Scientist: The target is a bacterial protein of the nuclear transport factor 2 family, or possibly one domain of it, and the binder is a 77-residue minibinder.

Target sequence: MSELPGPDSKHPARLASWKSADAVARGDKQAWLDNFADDAIVEDPIGKSMIDPTGEGFRGKEKIEQFWEKNIANMRPMFSLQHSICAGNECANVGTLAIQFPNGLITQLFGVFVYCVNREGKVISLRTYWEAEDMKIYPPIAERGR

Starting design: QNKNRPSMFFDLSDYLKPGIDIDEIVEAIFKNIKEFKKIFGTTDLPTVEIYLNGELKKAITGTSKEEIKEAIEEILK

Predicted structure:
């Protein structure tokens, strides 16, 4: 119950969530894309948002690659997860996502990140739950004079 | 008005140095707002929270450079 995602995770969805975060941490776009099924969908966050103005999500490898280029490439994301809970073929991870951008901006959000996998362990759905008013944005450390 | 906005944090104590011009602080704030908009592909402005020495002094939404400058001038009065 308190097991966090790791390279030795036994549940397929928990392992997939770790593989996804690990590929992002290494900046490995192809490894990240390869973890998705061909018809997978990314909804991050679910519904209309400043990231997804139509709320339709990013379905298929082409759209998911566009999501990487806009929201992941050249960034330093780091999860600080508090809980990881599996049911069926899904894993819900709860915690904080911090992202440092190339210009030094840091964004921080608290949320729930749910991965659903198929029988091959490929992600068929990534759905994230966070609210824009809970997102915090910090200026670059160099501009903060310290 | 729009309560679904992220907050961007600026502590004025990070910018206050001998010879610093308030206009330079305002430019730094708007540079970060511009980078935020570029990153997220949005025309919506974040709520700008202005702190002094770790204490929140003002929260501003949808403002011009002039409004931010006035707020800073009042905080530093």
């Amino acid at each position: 119950m308190s097991e966090l995602p790791g390279p030795d995770s036994k549940h397929p969805a928990r392992l997939a969530s770790w593989k996804s975060a690990d590929a992002v941490a290494r900046g490995d776009k192809q490894a990240w894309l390869d973890n998705f099924a061909d018809d997978a969908i990314v909804e991050d966050p679910i519904g209309k948002s400043m990231i997804d103005p139509t709320g339709e999500g990013f379905r298929g490898k082409e759209k998911i690659e566009q999501f990487w280029e806009k929201n992941i490439a050249n960034m330093r994301p780091m999860f600080s997860l508090q809980h990881s809970i599996c049911a069926g073929n899904e894993c819900a991870n709860v915690g904080t996502l911090a992202i440092q951008f190339p210009n030094g901006l840091i964004t921080q959000l608290f949320g729930v990140f749910v991965y659903c996998v198929n029988r091959e362990g490929k992600v068929i759905s990534l759905r994230t739950y966070w609210e824009a008013e809970d997102m915090k944005i910090y200026p670059p450390i160099a501009e903060r004079g310290r | 008005q729009n309560k679904n906005r992220p907050s961007m944090f600026f502590d004025l104590s990070d910018y206050l140095k001998p010879g610093i011009d308030i206009d330079e602080i305002v430019e730094a704030i708007f540079k970060n707002i511009k980078e935020f908009k570029k990153i997220f592909g949005t025309t919506d402005l974040p709520t700008v929270e202005i702190y002094l020495n770790g204490e929140l002094k003002k929260a501003i939404t949808g403002t011009s450079k002039e409004e931010i400058k006035e707020a800073i001038e009042e905080i530093l009065k």

Where does the binder sit?

Colleague: Against the target's strand around Ile137 and a neighboring, largely hydrophobic patch that includes Met50, Phe101, Leu105 and Met135. The binder's first strand pairs with the target's backbone, and its second helix covers the patch. All structures and effects here are computed by structure prediction, and none is measured.

Scientist: Take the starting design as the parent. Is the candidate with p.Asp14Asn and p.Gly41Gln predicted to bind worse?

Colleague: No, it is about equivalent, so the parent stays. In the binder's first helix, Asn14 rests against target Arg144 just as Asp14 does, which suggests the negative charge matters little. Loop position 41 has no lasting target contact either way.

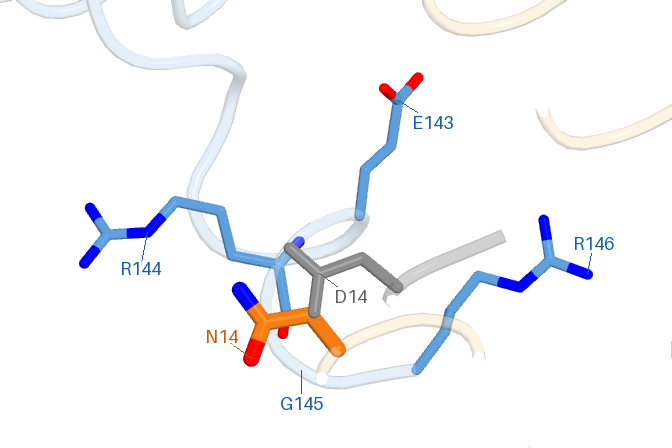
The p.Asp14Asn swap near target Glu143 and Arg144, with the old side chain gray, the new one orange and target residues blue. Dashes in these pictures mark polar contacts in a single prediction; the text counts only contacts that most of the models share.

Scientist: Is p.Phe40Met expected to increase affinity?

Colleague: No change is expected, and the swap is dropped. In the second helix, Phe40 lies against target Thr107 and Met135, whereas the flexible methionine reaches target Met50 and Phe101. One set of nonpolar contacts seems to substitute for another.

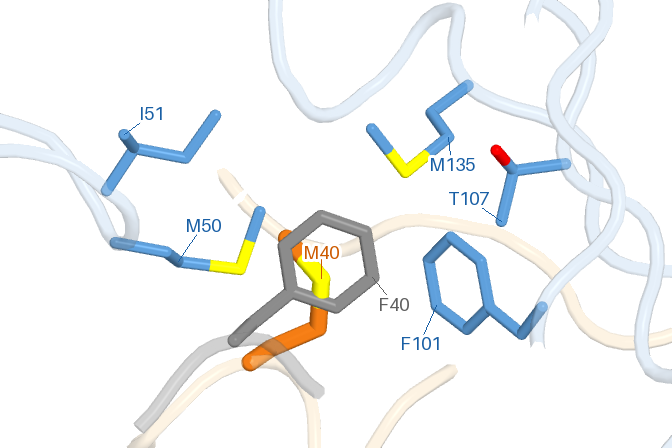
The p.Phe40Met swap among target Met50, Phe101, Thr107 and Met135.

Scientist: Do p.Pro6Tyr and p.Asp14Gln leave predicted affinity intact?

Colleague: No, it drops, so neither is kept. In the parent, Pro6 nestles against target Met50, Met135 and Ile137 just before the paired strand, and Asp14 meets target Arg144. The candidate cannot be placed reliably. Tyrosine may be too bulky for proline's niche, but either swap could be responsible.

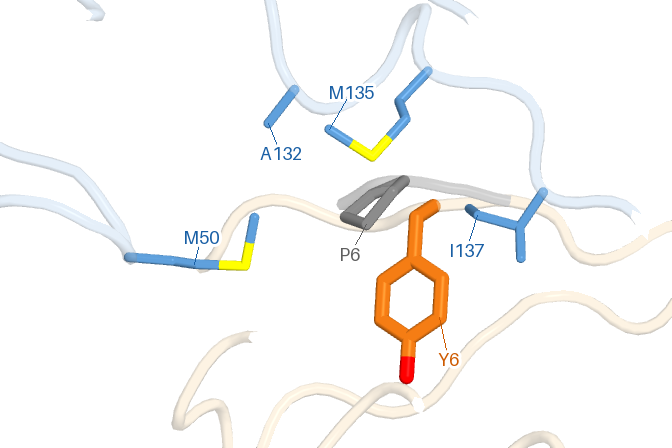
The p.Pro6Tyr swap beside target Met50, Ala132, Met135 and Ile137.

Scientist: Would p.Lys3His weaken binding in the model?

Colleague: No, it comes out about even, and the parent stands. Lys3, in the binder's opening loop, only grazes target Glu133, and histidine makes no persistent contact. There is apparently little to lose.

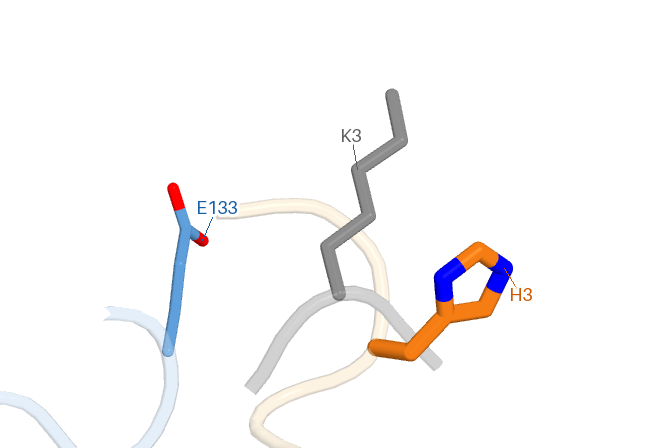
The p.Lys3His swap near target Glu133.

Scientist: Should we expect higher affinity from p.Asn4Gly with p.Phe9Leu?

Colleague: Yes, an increase is expected, and this candidate becomes the parent. Loop position 4 brushes target Ala132 and Glu133 before and after. On the strand, Leu9 keeps phenylalanine's packing against target Lys136 and Tyr138 and its backbone hydrogen bonding with Ile137. An aromatic ring thus seems unnecessary there, but the contacts neither explain the gain nor say which swap supplies it.

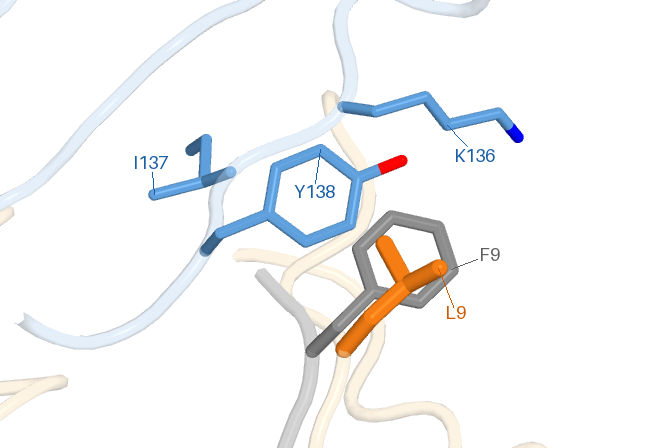
The p.Phe9Leu swap against target Lys136, Ile137 and Tyr138.

Scientist: Does p.Ile39Met preserve predicted affinity?

Colleague: Yes, it is essentially unchanged, so the parent keeps Ile39. That second-helix residue touches target Phe101, and the longer methionine also reaches target Leu105. Both suit a greasy surface, and the extra reach brings no evident benefit here.

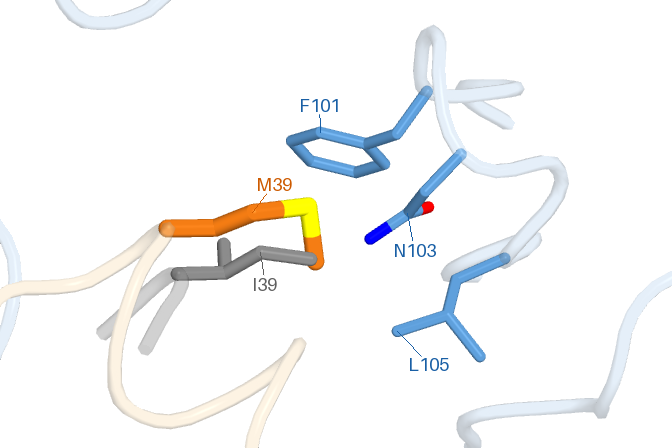
The p.Ile39Met swap beside target Phe101, Asn103 and Leu105.

Scientist: Is the p.Pro18Leu candidate modelled as a poorer binder than the parent?

Colleague: No, as a better one, and it is carried forward. Pro18, in the first helix, has no stable target contact, while Leu18 makes a backbone hydrogen bond to target Arg144. Meanwhile, binder Asp14 leaves Arg144, and binder Lys31 and Asn32 lose their salt bridge and hydrogen bond to target Glu143. Removing proline's rigid ring may let this region settle differently, and those polar links appear dispensable.

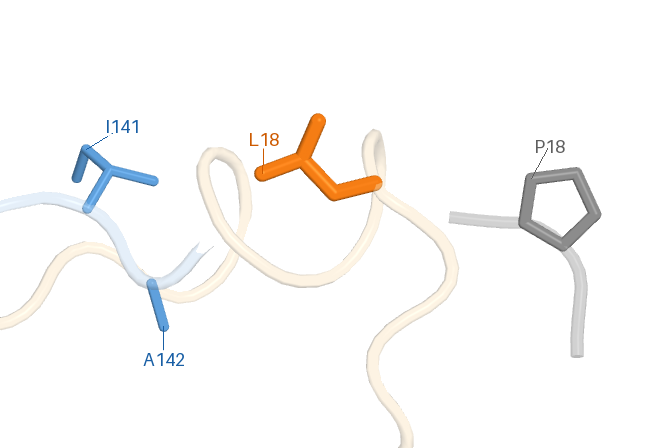
The p.Pro18Leu swap near target Ile141 and Ala142, with the old binder laid onto the new pose.

Scientist: Is a gain in affinity expected from p.Asp21Asn?

Colleague: No, the prediction hardly moves, and Asp21 stays. Neither side chain engages the target from this binder loop, which probably explains why removing the charge does so little.

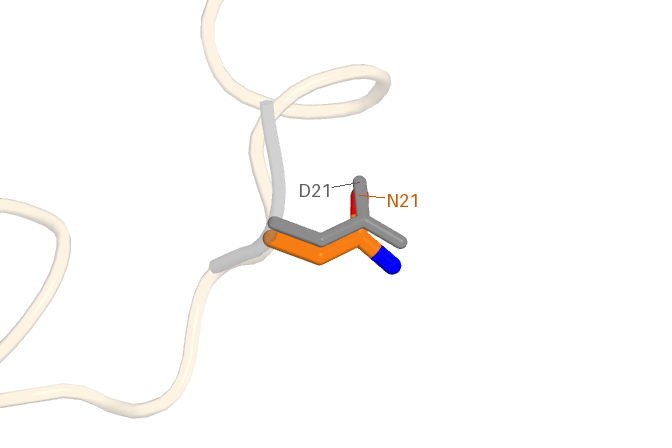
The p.Asp21Asn swap, with no target residue close enough to draw.

Scientist: Does computed affinity hold up with p.Glu35Tyr and p.Leu45Pro?

Colleague: It actually increases, making this the new parent. In the second helix, Glu35 hydrogen-bonds to target Asn103, whereas Tyr35 spreads across target Phe101, Asn103 and Leu105. Binder Phe36 also picks up target Met50. Loop position 45 stays off the target. A broad ring covering nonpolar surface is a plausible explanation, though the proline could contribute by shaping the binder.

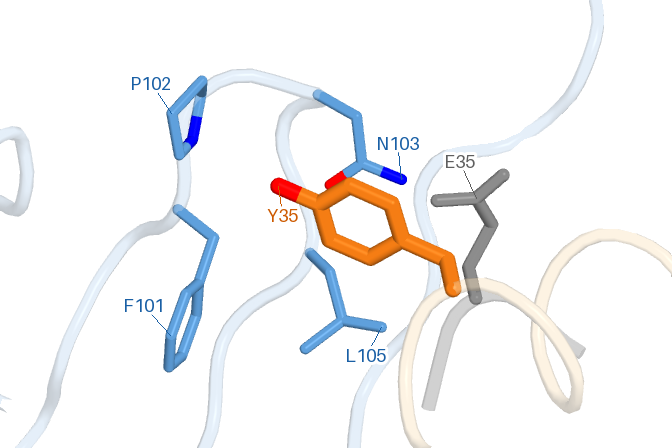
The p.Glu35Tyr swap against target Phe101, Pro102, Asn103 and Leu105.

Scientist: Is predicted binding worse with p.Gly4Arg and p.Arg5Glu?

Colleague: Yes, it is worse, and both are discarded. Arg4 leans on target Glu133, which glycine only skims, while loop position 5 stays in faint contact with target Ala132 and Glu133. Binder Pro6 and Phe36 both lose target Met50. The loop changes may shift the binder off that hydrophobic residue, but their separate effects are unclear from this candidate.

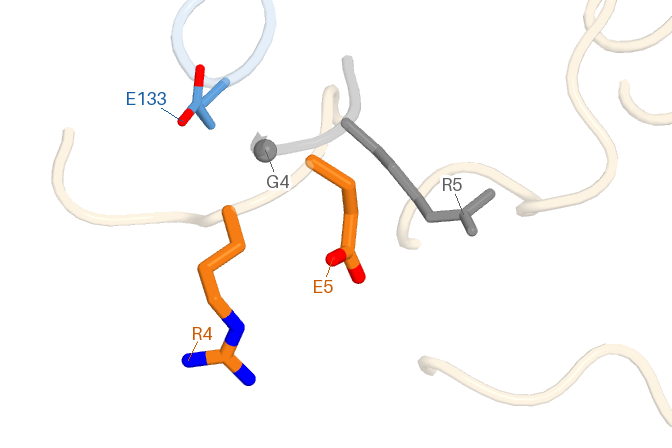
The p.Gly4Arg and p.Arg5Glu swaps near target Glu133.

Scientist: Are p.Tyr15Leu and p.Tyr35Phe expected to raise affinity?

Colleague: No, a large decrease is expected, so both tyrosines stay. In the parent, Tyr15 of the first helix lightly touches target Pro140 and Ala142, and Tyr35 covers target Phe101, Asn103 and Leu105. The candidate has no trustworthy pose to compare. It lacks a ring and hydroxyl at 15 and a hydroxyl at 35, and either loss could matter.

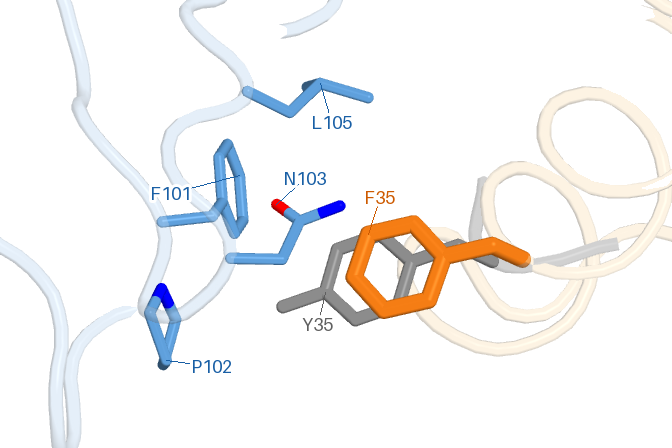
The p.Tyr35Phe swap near target Phe101, Asn103 and Leu105, with the variant laid onto the parent's pose.

Scientist: On the current parent, does p.Ile39Met leave predicted affinity intact?

Colleague: It actually rises, and the swap is adopted. Met39 contacts target Phe101 as isoleucine does, but binder Tyr35, one helical turn away, gains a hydrogen bond to the backbone of target Asn103. Perhaps the unbranched side chain lets the tyrosine settle in. That would fit the same swap being neutral when position 35 is glutamate.

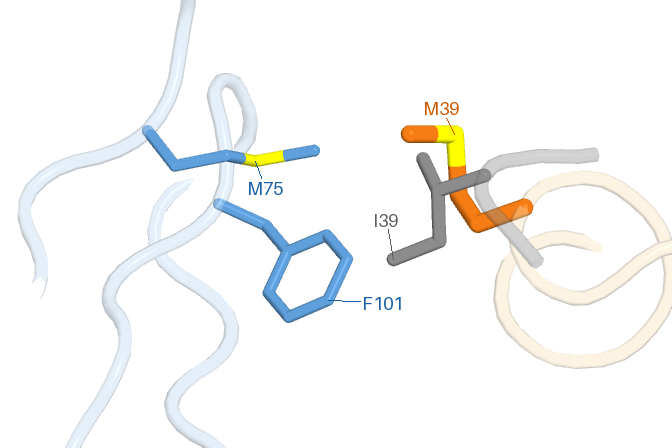
The p.Ile39Met swap beside target Met75 and Phe101.

Scientist: Does the model make p.Asn32Tyr a weaker binder than the parent?

Colleague: Yes, far weaker, so Asn32 remains. From the second helix, asparagine touches target Pro139, and tyrosine adds target Leu105 and Pro140. However, binder Tyr35 loses its hydrogen bond to target Asn103, and binder Phe40 loses target Phe101 and Thr107. The large ring probably props the helix away from more valuable contacts.

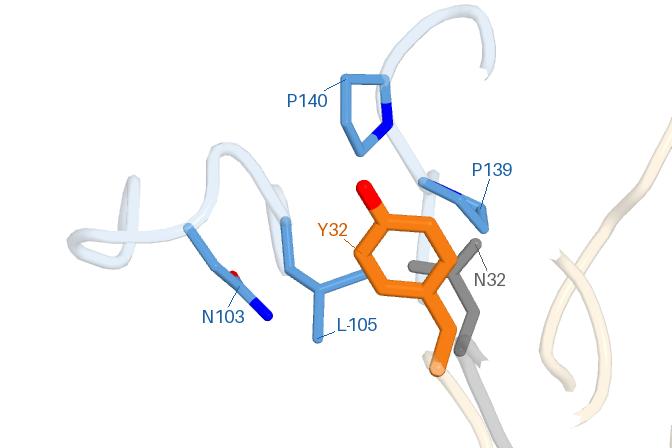
The p.Asn32Tyr swap among target Asn103, Leu105, Pro139 and Pro140.

Scientist: Is p.Arg5Glu alone expected to improve affinity?

Colleague: No, a steep decrease is expected, and Arg5 is retained. Arginine only brushes target Ala132 and Glu133, and glutamate has no settled contact. Such slight contacts don't explain the size of the drop, but reversing the charge near Glu133 could cause repulsion. That also fits the decline when this swap accompanies p.Gly4Arg.

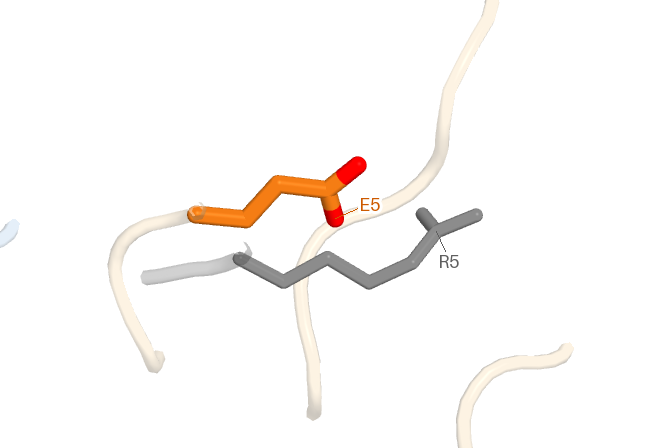
The p.Arg5Glu swap, with the old binder laid onto the new pose and no target residue close enough to draw.

Scientist: Is predicted affinity maintained with p.Ile20Met and p.Asn32Tyr together?

Colleague: No, it falls sharply, and the parent is unchanged. Loop position 20 stays clear of the target. Tyr32 again adds target Leu105 and Pro140 to Pro139, and the same contacts of binder Tyr35 and Phe40 disappear, although Met39 gains target Leu105. Since p.Asn32Tyr alone does much the same, it is the likely cause.

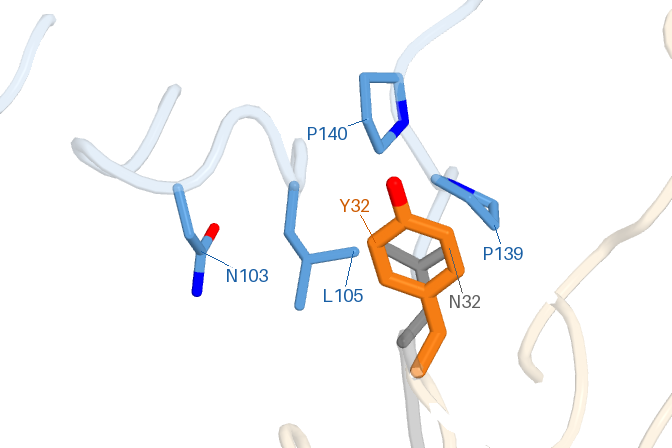
The p.Asn32Tyr swap near target Asn103, Leu105, Pro139 and Pro140.

Scientist: Is the candidate with p.Phe36Arg and p.Phe40His predicted to bind less well?

Colleague: Yes, much less well, so neither is taken up. In the parent's second helix, Phe36 sits on target Ile137, and Phe40 on target Met50, Phe101, Thr107 and Met135. No dependable pose emerges for the candidate. Burying charged or polar groups in this oily patch is probably costly, though the blame cannot be divided between the swaps.

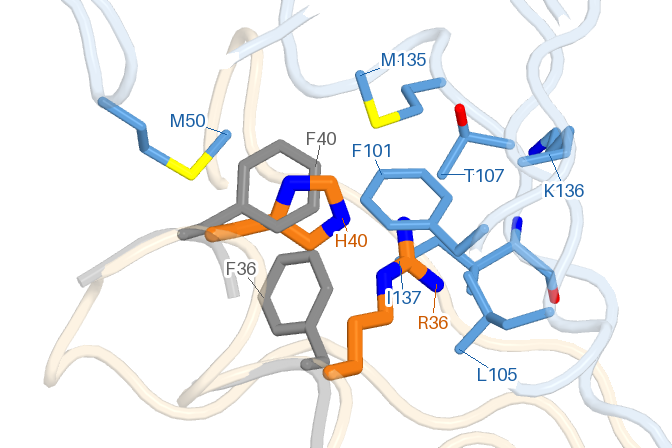
The p.Phe36Arg and p.Phe40His swaps near target Met50, Phe101, Met135 and Ile137, with the variant laid onto the parent's pose.

Scientist: Should p.Gln1Met increase affinity?

Colleague: No change is expected, and the parent stays. The binder's first residue has no regular contact with the target in either form, so a more hydrophobic side chain presumably has nothing to cover.

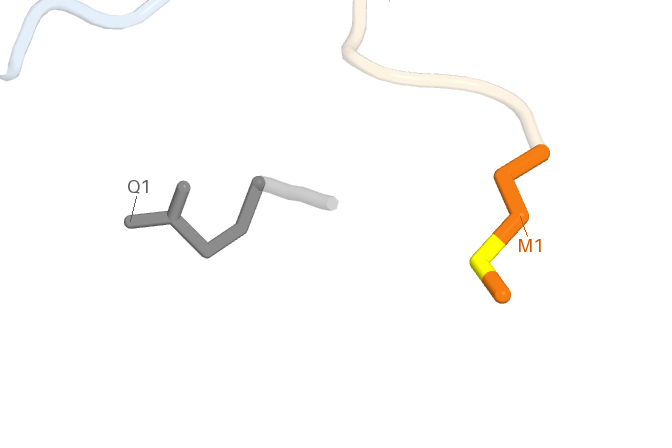
The p.Gln1Met swap, with the old binder laid onto the new pose and no target residue close enough to draw.

Scientist: Which design comes out best overall?

Colleague: The one carrying p.Asn4Gly, p.Phe9Leu, p.Pro18Leu, p.Glu35Tyr, p.Ile39Met and p.Leu45Pro. It is predicted to bind far better than the start, with a confidently modelled interface.

Final design: QNKGRPSMLFDLSDYLKLGIDIDEIVEAIFKNIKYFKKMFGTTDPPTVEIYLNGELKKAITGTSKEEIKEAIEEILK

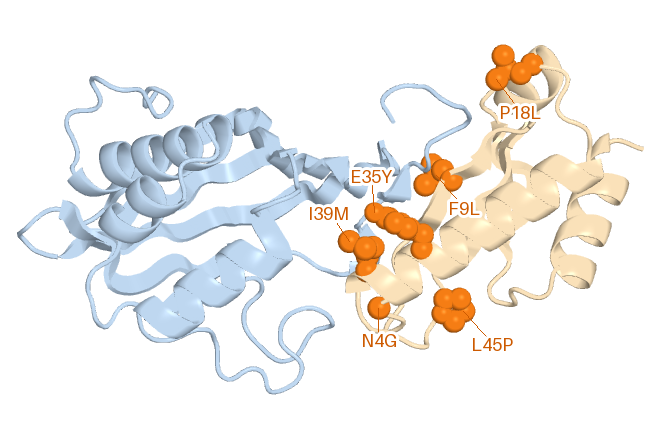
The whole final complex, with the target pale blue, the binder pale orange and side chains that differ from the start as orange spheres.

Scientist: So what does this target want from a binder?

Colleague: The predictions favor a paired strand beside a hydrophobic helix face. Binder Ser7 and Leu9 supply backbone hydrogen bonds to the target's Met135 to Ile137 stretch, while nonpolar Pro6, Met8, Leu9 and Phe10 pack along the target from Ala132 to Pro139.

On the helix, they favor tyrosine at 35, covering target Phe101 and Leu105 and hydrogen-bonding to the Asn103 backbone, with flexible methionine at 39 alongside it. Positions 36 and 40 suit large hydrophobic side chains, and methionine is tolerated at 40 in the starting design. Toward the edge, they favor keeping compact Asn32 against target Pro139, Tyr15 against target Ile141 and Arg5 near target Glu133, and having leucine rather than proline at 18.

They disfavor glutamate at 5, a bulky ring at 32, and polar replacements at 36 and 40 together. Tyrosine at 6 and the loss of either Tyr15 or Tyr35 also call for caution, though that evidence comes only from paired swaps.